Q: The target is a toxin co-regulated pilus biosynthesis Q family protein from Burkholderiaceae, possibly a single domain of it.

Target sequence: MTAVSAASEPGFALQAGQSLQAQLQSWATDAGWTVVWTSPDDWVVPGGQRYAGPFADAARQVIEALALDGADIRADLYMGNRTLVVHVAGEDE

Starting binder: MSEKEEKIYKGYKKLLKMIEDGKMTDKQDAIDMIKKFIRIIDKRLKKRKNKKMKKLAKEFKRLLAKIEN

The predicted pose of the binder on its target:
Amino acid sequence: MTAVSAASEPGFALQAGQSLQAQLQSWATDAGWTVVWTSPDDWVVPGGQRYAGPFADAARQVIEALALDGADIRADLYMGNRTLVVHVAGEDE
Amino acid sequence: MSEKEEKIYKGYKKLLKMIEDGKMTDKQDAIDMIKKFIRIIDKRLKKRKNKKMKKLAKEFKRLLAKIEN
């Protein structure tokens, strides 16, 4: 059985059971982006999945998936400074 | 300050420091970012007092004035 490497494929792999914050930071480092975390919460993504890159597209997809699933999370992407800011969508009432 | 509020504060403090250190080279992008977060922080302050967050909002407003001039 021959192992096949996918090292040159565009995209980012999200691993189940691990911190969303830690994984997004790792992706950002590889892509030359900065992540600023301003949410009080962190999430664990339910299943392993690969997201097509570049980083901005992959990060957006992950955050949107969590938001659709009810997480109080939002991402602002600042392309000119290659900065992702993760924050809460709603306000404390 | 609760643990959750401290995490939020630390995130915005990091952002402020990045801008102060000149790490944000796209000026208009930095302006948009600062304006957005002033709005968010001010909304949070309307719901719950936080002296550290109030000071931080003032620092962002001061920084915005510097960048726009």

A: All structures and binding outcomes here are computed predictions, not measurements.

Q: What does M24L/D32N do to the binder?

A: It is favored by the calculation and becomes the parent. In the binder's loop, L24 rests against target N81 as methionine did. On helix 2, N32 removes a negative charge but, like aspartate, only grazes target Y78. These similar contacts do not explain the gain, and neither mutation can be credited alone.

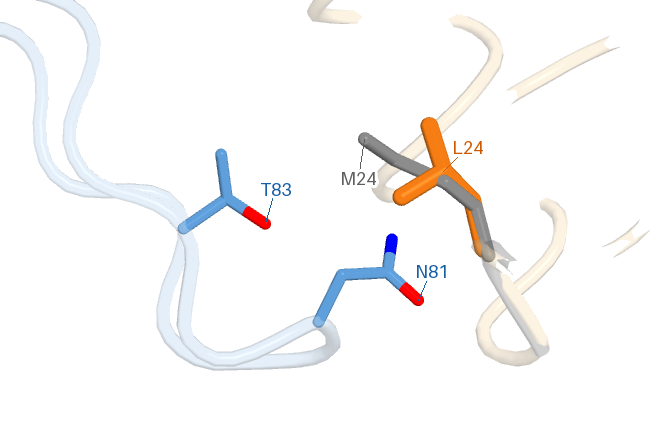
M24L beside target N81 and T83, with the old side chain gray, the new one orange and target residues blue. Throughout, dashed lines are the polar contacts of just the one model drawn; the text counts only contacts that most of the models share.

Q: How about K36L, on helix 2?

A: It is expected to hurt. The parent's K36 forms salt bridges with target D76 and D92, whereas leucine only brushes D76, Y78, V85 and H87. The likely cost is losing a positive charge beside an acidic patch.

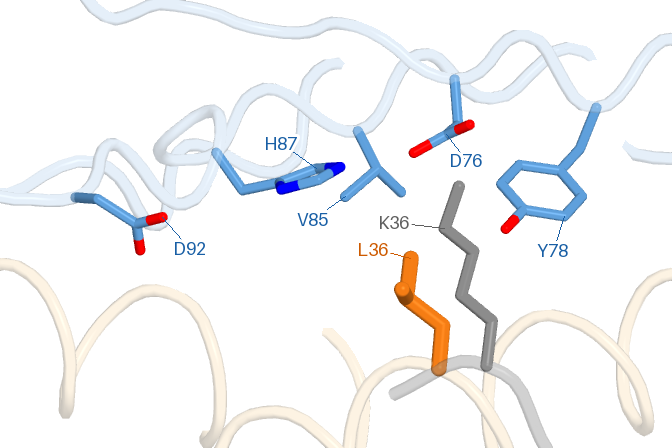
K36L with target D76, Y78, V85, H87 and D92.

Q: And L24I/N32D/K36D/F37D?

A: This mutant comes out far behind in the prediction. Binder D36 replaces the salt bridges with a negative charge near target D76. Binder F37 lay against target Y78 and V85, but aspartate gives up that nonpolar contact and just skims H87. I24 still meets target N81, and D32 leans on target Y78. Repulsion and the missing ring are plausible causes, though their shares are unknown.

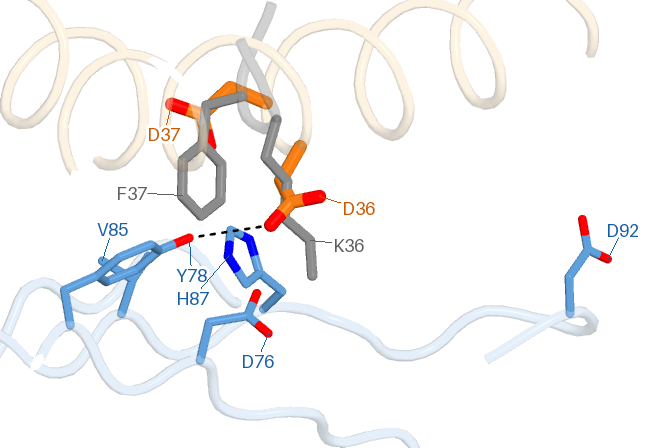
K36D and F37D with target D76, Y78, V85, H87 and D92.

Q: What happens with K14Y/L24N?

A: It is predicted to be neutral, so the parent stays. On helix 1, K14 has no persistent partner in this parent, and tyrosine settles against target V36 without a net benefit. N24 keeps leucine's contact with target N81, suggesting that this loop position need not be hydrophobic.

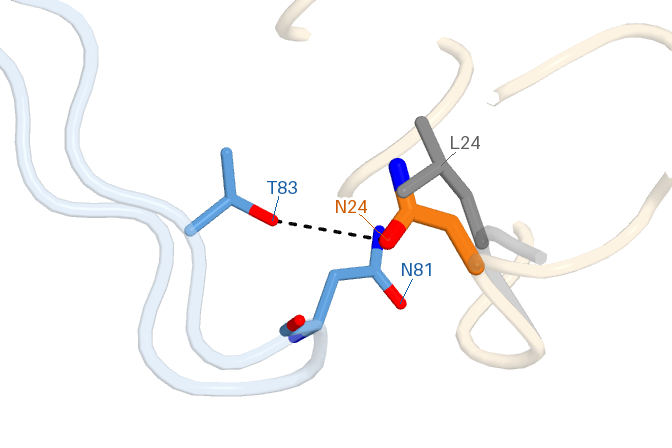
L24N near target N81 and T83.

Q: What comes of A30N/I40Q, both on helix 2?

A: The pair is predicted to boost binding and is carried forward. Binder A30 hardly reached target N81, while asparagine's amide hydrogen-bonds to it. Q40 lies against target E91 as isoleucine did, perhaps as a more suitable polar neighbor. Elsewhere, binder K7 trades target P40 for W37 and a hydrogen bond to Q21. The new bond from N30 may contribute, but it is not isolated.

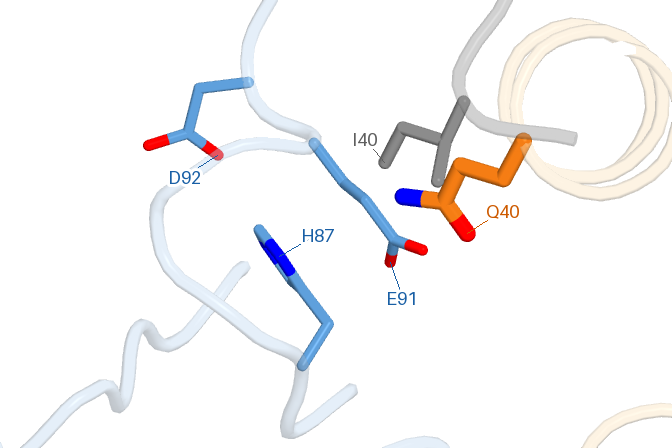
I40Q with target H87, E91 and D92.

Q: What about M18L/Q40I?

A: The calculation finds little difference, and the parent is kept. On helix 1, M18 sits against target T34, while the shorter leucine only grazes T34 and V36. Isoleucine at binder position 40 retains the contact with target E91. This hints that N30 matters more than Q40 in the previous mutant, although M18L clouds the comparison.

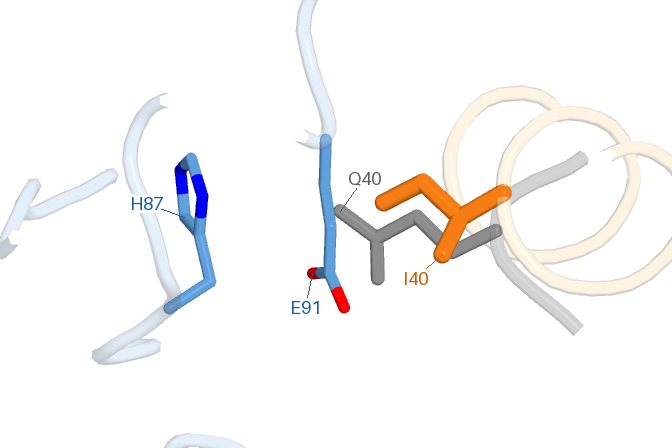
Q40I beside target H87 and E91.

Q: How does G11V/D29N fare?

A: It is disfavored by the calculation. Binder G11 lies close to target V36, W37 and T38, and valine presses on V36. N29 preserves aspartate's contacts with target Y78, G80 and N81, including the backbone hydrogen bonds. However, binder K7 loses target Q21 and W37, and binder K14 loses a hydrogen bond to the backbone of target V35. Valine may nudge helix 1 aside, though the lost charge at 29 could also matter.

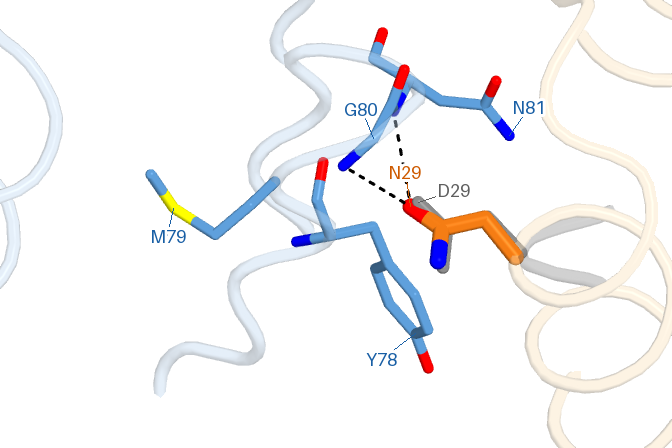
D29N with target Y78, M79, G80 and N81.

Q: And K4A/I8M/K14V/K36R?

A: It is predicted to be strongly deleterious. Binder A4 still touches target P40 but loses the salt bridge to D41. Binder I8 spanned target T38, S39 and P40, whereas methionine keeps only T38. V14 cannot make lysine's hydrogen bond to target V35. Since R36 preserves the salt bridges to target D76 and D92, the losses along helix 1 are the likelier cause.

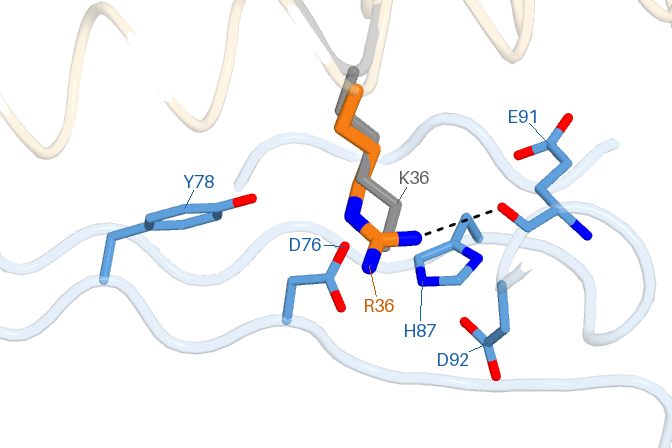
K36R with target D76, Y78, H87, E91 and D92.

Q: What does L24F do alone?

A: It comes out about level in the prediction and is not adopted. The larger ring keeps target N81 and also reaches T83, while binder K7 and K14 lose their hydrogen bonds to the target. Extra bulk in this loop seems tolerated but unrewarded.

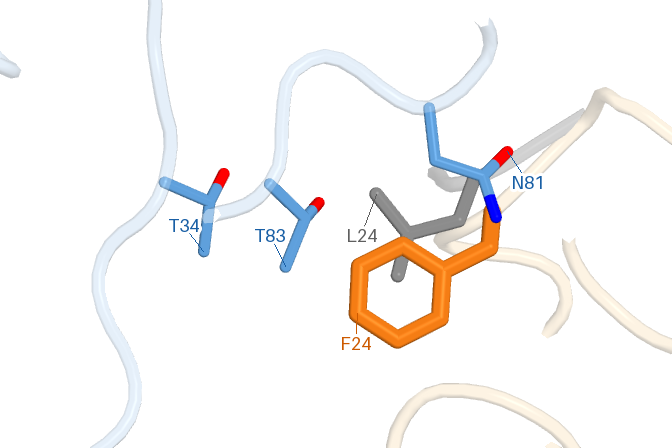
L24F near target T34, N81 and T83.

Q: How about T25L/D29W?

A: These mutations are predicted to diminish binding sharply. The backbone of binder T25 hydrogen-bonds to target N81, but L25 makes only glancing contact. At binder position 29, tryptophan spreads over target Y78 through N81 yet loses aspartate's hydrogen bonds to the G80 and N81 backbone. This target loop appears to need polar partners more than a large covering surface.

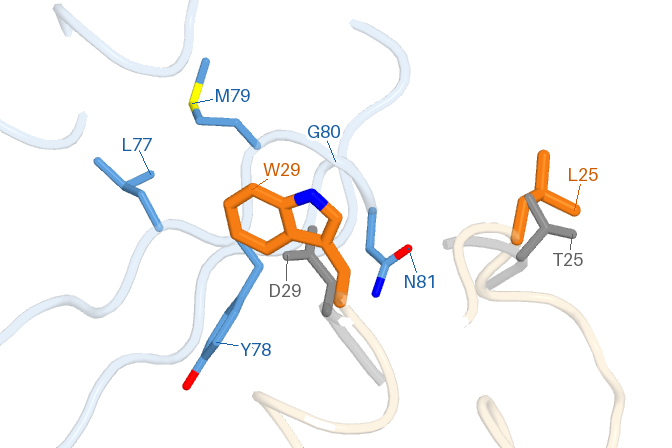
T25L and D29W with target L77, Y78, M79, G80 and N81.

Q: What is the effect of I8V?

A: It is predicted to be beneficial, giving a new parent. Valine is a carbon smaller but still branched, and it meets the same target residues, T38, S39 and P40. On helix 2, binder K43 gains a hydrogen bond to the backbone of target G90. The mutation alone is responsible, perhaps by letting the helices seat better, though its own contacts show no reason.

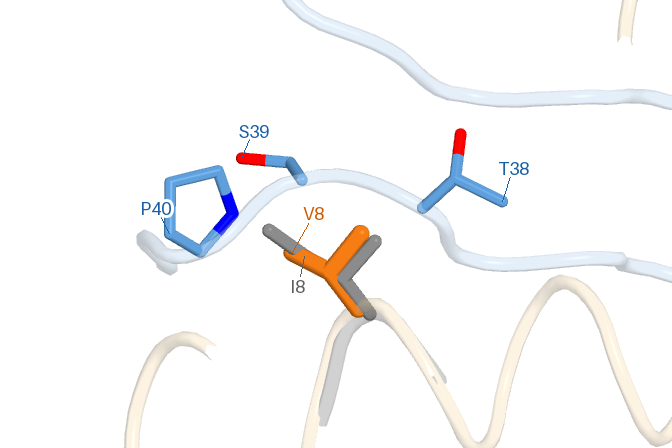
I8V against target T38, S39 and P40.

Q: And Q40E/R44L?

A: The predicted effect is roughly neutral, so neither is kept. Binder Q40 hydrogen-bonds to the backbone of target E91 in this parent, while glutamate loses that bond and sits near the similarly charged E93. L44 forfeits arginine's salt bridge to target E91. Both look unfavorable, so the contacts do not account for the result.

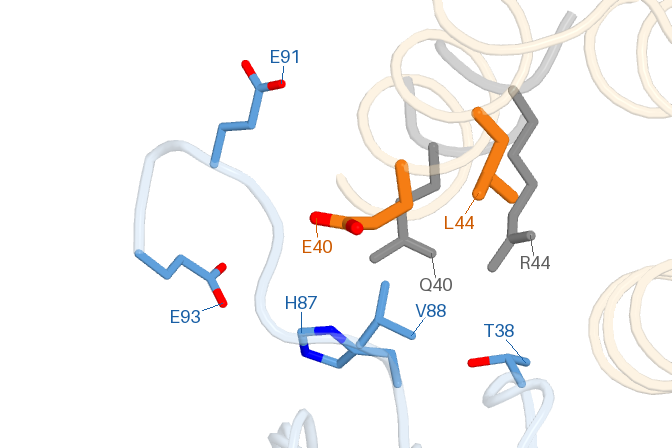
Q40E and R44L with target T38, H87, V88, E91 and E93.

Q: What happens with G11S/Y12M/M18L/K36L?

A: The mutant comes out behind in the prediction. Binder S11 gains a hydrogen bond to the backbone of target W37, M12 keeps tyrosine's contact with T38, and L18 has a looser hold on T34. L36 touches target D92 but cannot form the salt bridges to it and D76. That loss fits the result for K36L alone, though the other mutations may contribute.

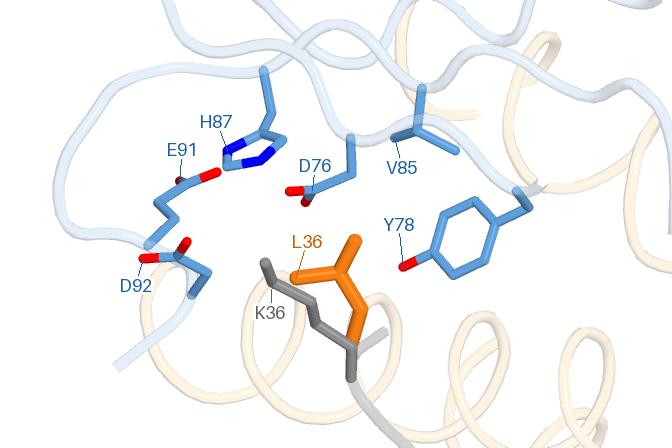
K36L with target D76, Y78, V85, H87, E91 and D92.

Q: What about Y12M/M18L/D26N/K43M?

A: This set is expected to help and becomes the parent. Binder M43 exchanges lysine's hydrogen bond to target G90 for side-chain contact with E91 and E93. In the loop, N26 sheds a charge while keeping its contact with target G80 and its backbone hydrogen bond to N81. M12 stays on target T38, and L18 lightly touches T34 and V36. No single mutation earns the credit, but Y12M/M18L now looks less likely to have caused the previous decline.

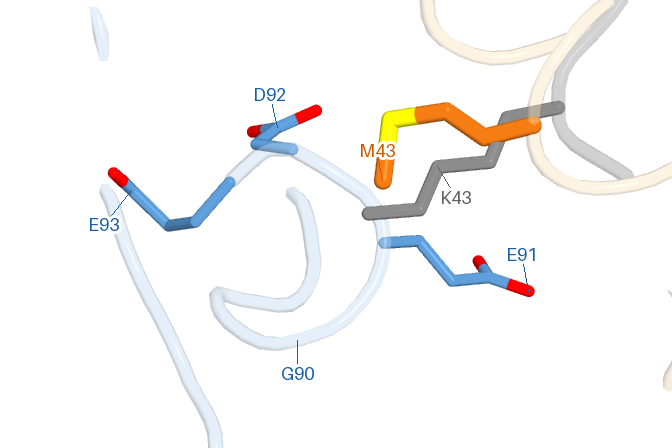
K43M beside target G90, E91, D92 and E93.

Q: How does G11A/L24E do?

A: It is predicted to diminish binding. Binder A11 skims target V36, W37 and T38 much as glycine does, and E24 adds hydrogen bonds to target N81 and T83, so the contacts offer no clear explanation. Stripping water from glutamate may cost more than those bonds repay. Alternatively, position 11 may have little room, since valine and serine there also appear in disfavored mutants.

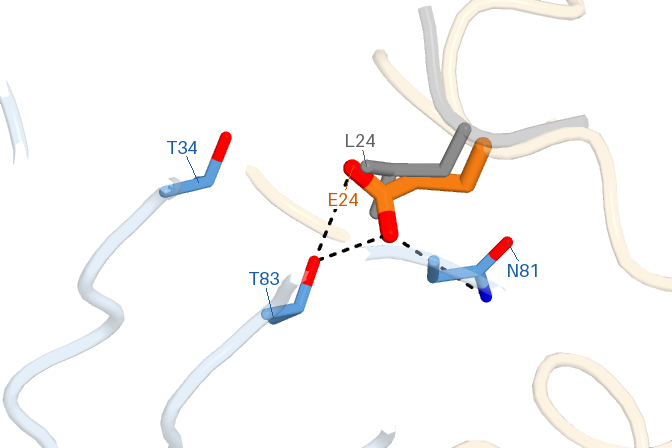
L24E with target T34, N81 and T83.

Q: And E5A/F37M?

A: The calculation shows essentially no change, and the parent stands. Neither glutamate nor alanine at binder position 5 makes lasting contact with the target. Binder F37 rests on target V36, T38 and V85, while methionine only brushes T38 and V85. A nonpolar substitute appears tolerable even with lighter contact.

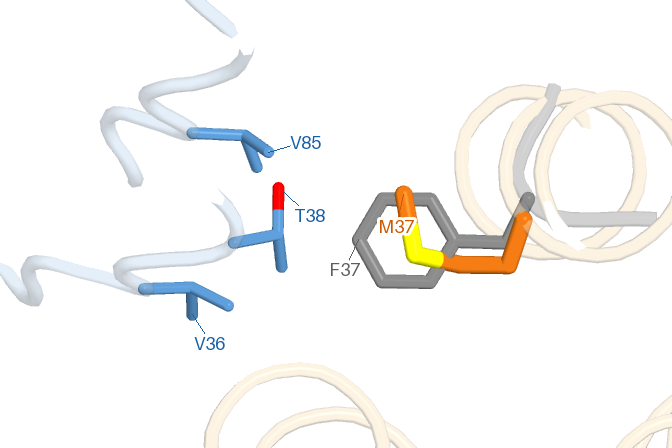
F37M with target V36, T38 and V85.

Q: Which design is best overall?

A: It is the current parent, carrying I8V/Y12M/M18L/M24L/D26N/A30N/D32N/I40Q/K43M. It comes out far ahead of the start in the prediction, with a confidently modelled interface.

Final binder: MSEKEEKVYKGMKKLLKLIEDGKLTNKQDNINMIKKFIRQIDMRLKKRKNKKMKKLAKEFKRLLAKIEN

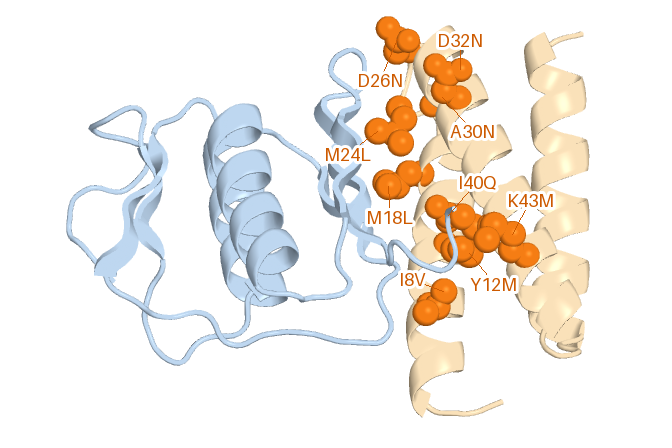
The whole final complex, with the target pale blue, the binder pale orange and side chains that differ from the start as orange spheres.

Q: What does this target want from a binder?

A: The predictions favor polar partners for the target's G80 and N81 loop, supplied by the backbone of binder residues 25 and 26 and by compact side chains such as D29 and N30. They favor a positive charge at binder position 36, facing target D76, and a nonpolar residue at 37, over V85. Along helix 1, the preferred design has valine at 8 against target P40, M12 on T38 and L15 on V36, with K4 pairing with D41 and K14 bonding to the V35 backbone. Binder M43 and R44 meet the target's acidic tail around E91, though that region seems more forgiving, and position 24 accepts several uncharged side chains.

The clearest thing to avoid is losing the positive charge at 36. Evidence from combined mutations also argues against aspartate at 36 or 37, bulky hydrophobic residues at 25 and 29, replacing G11, glutamate at 24, and removing K4 and K14 together.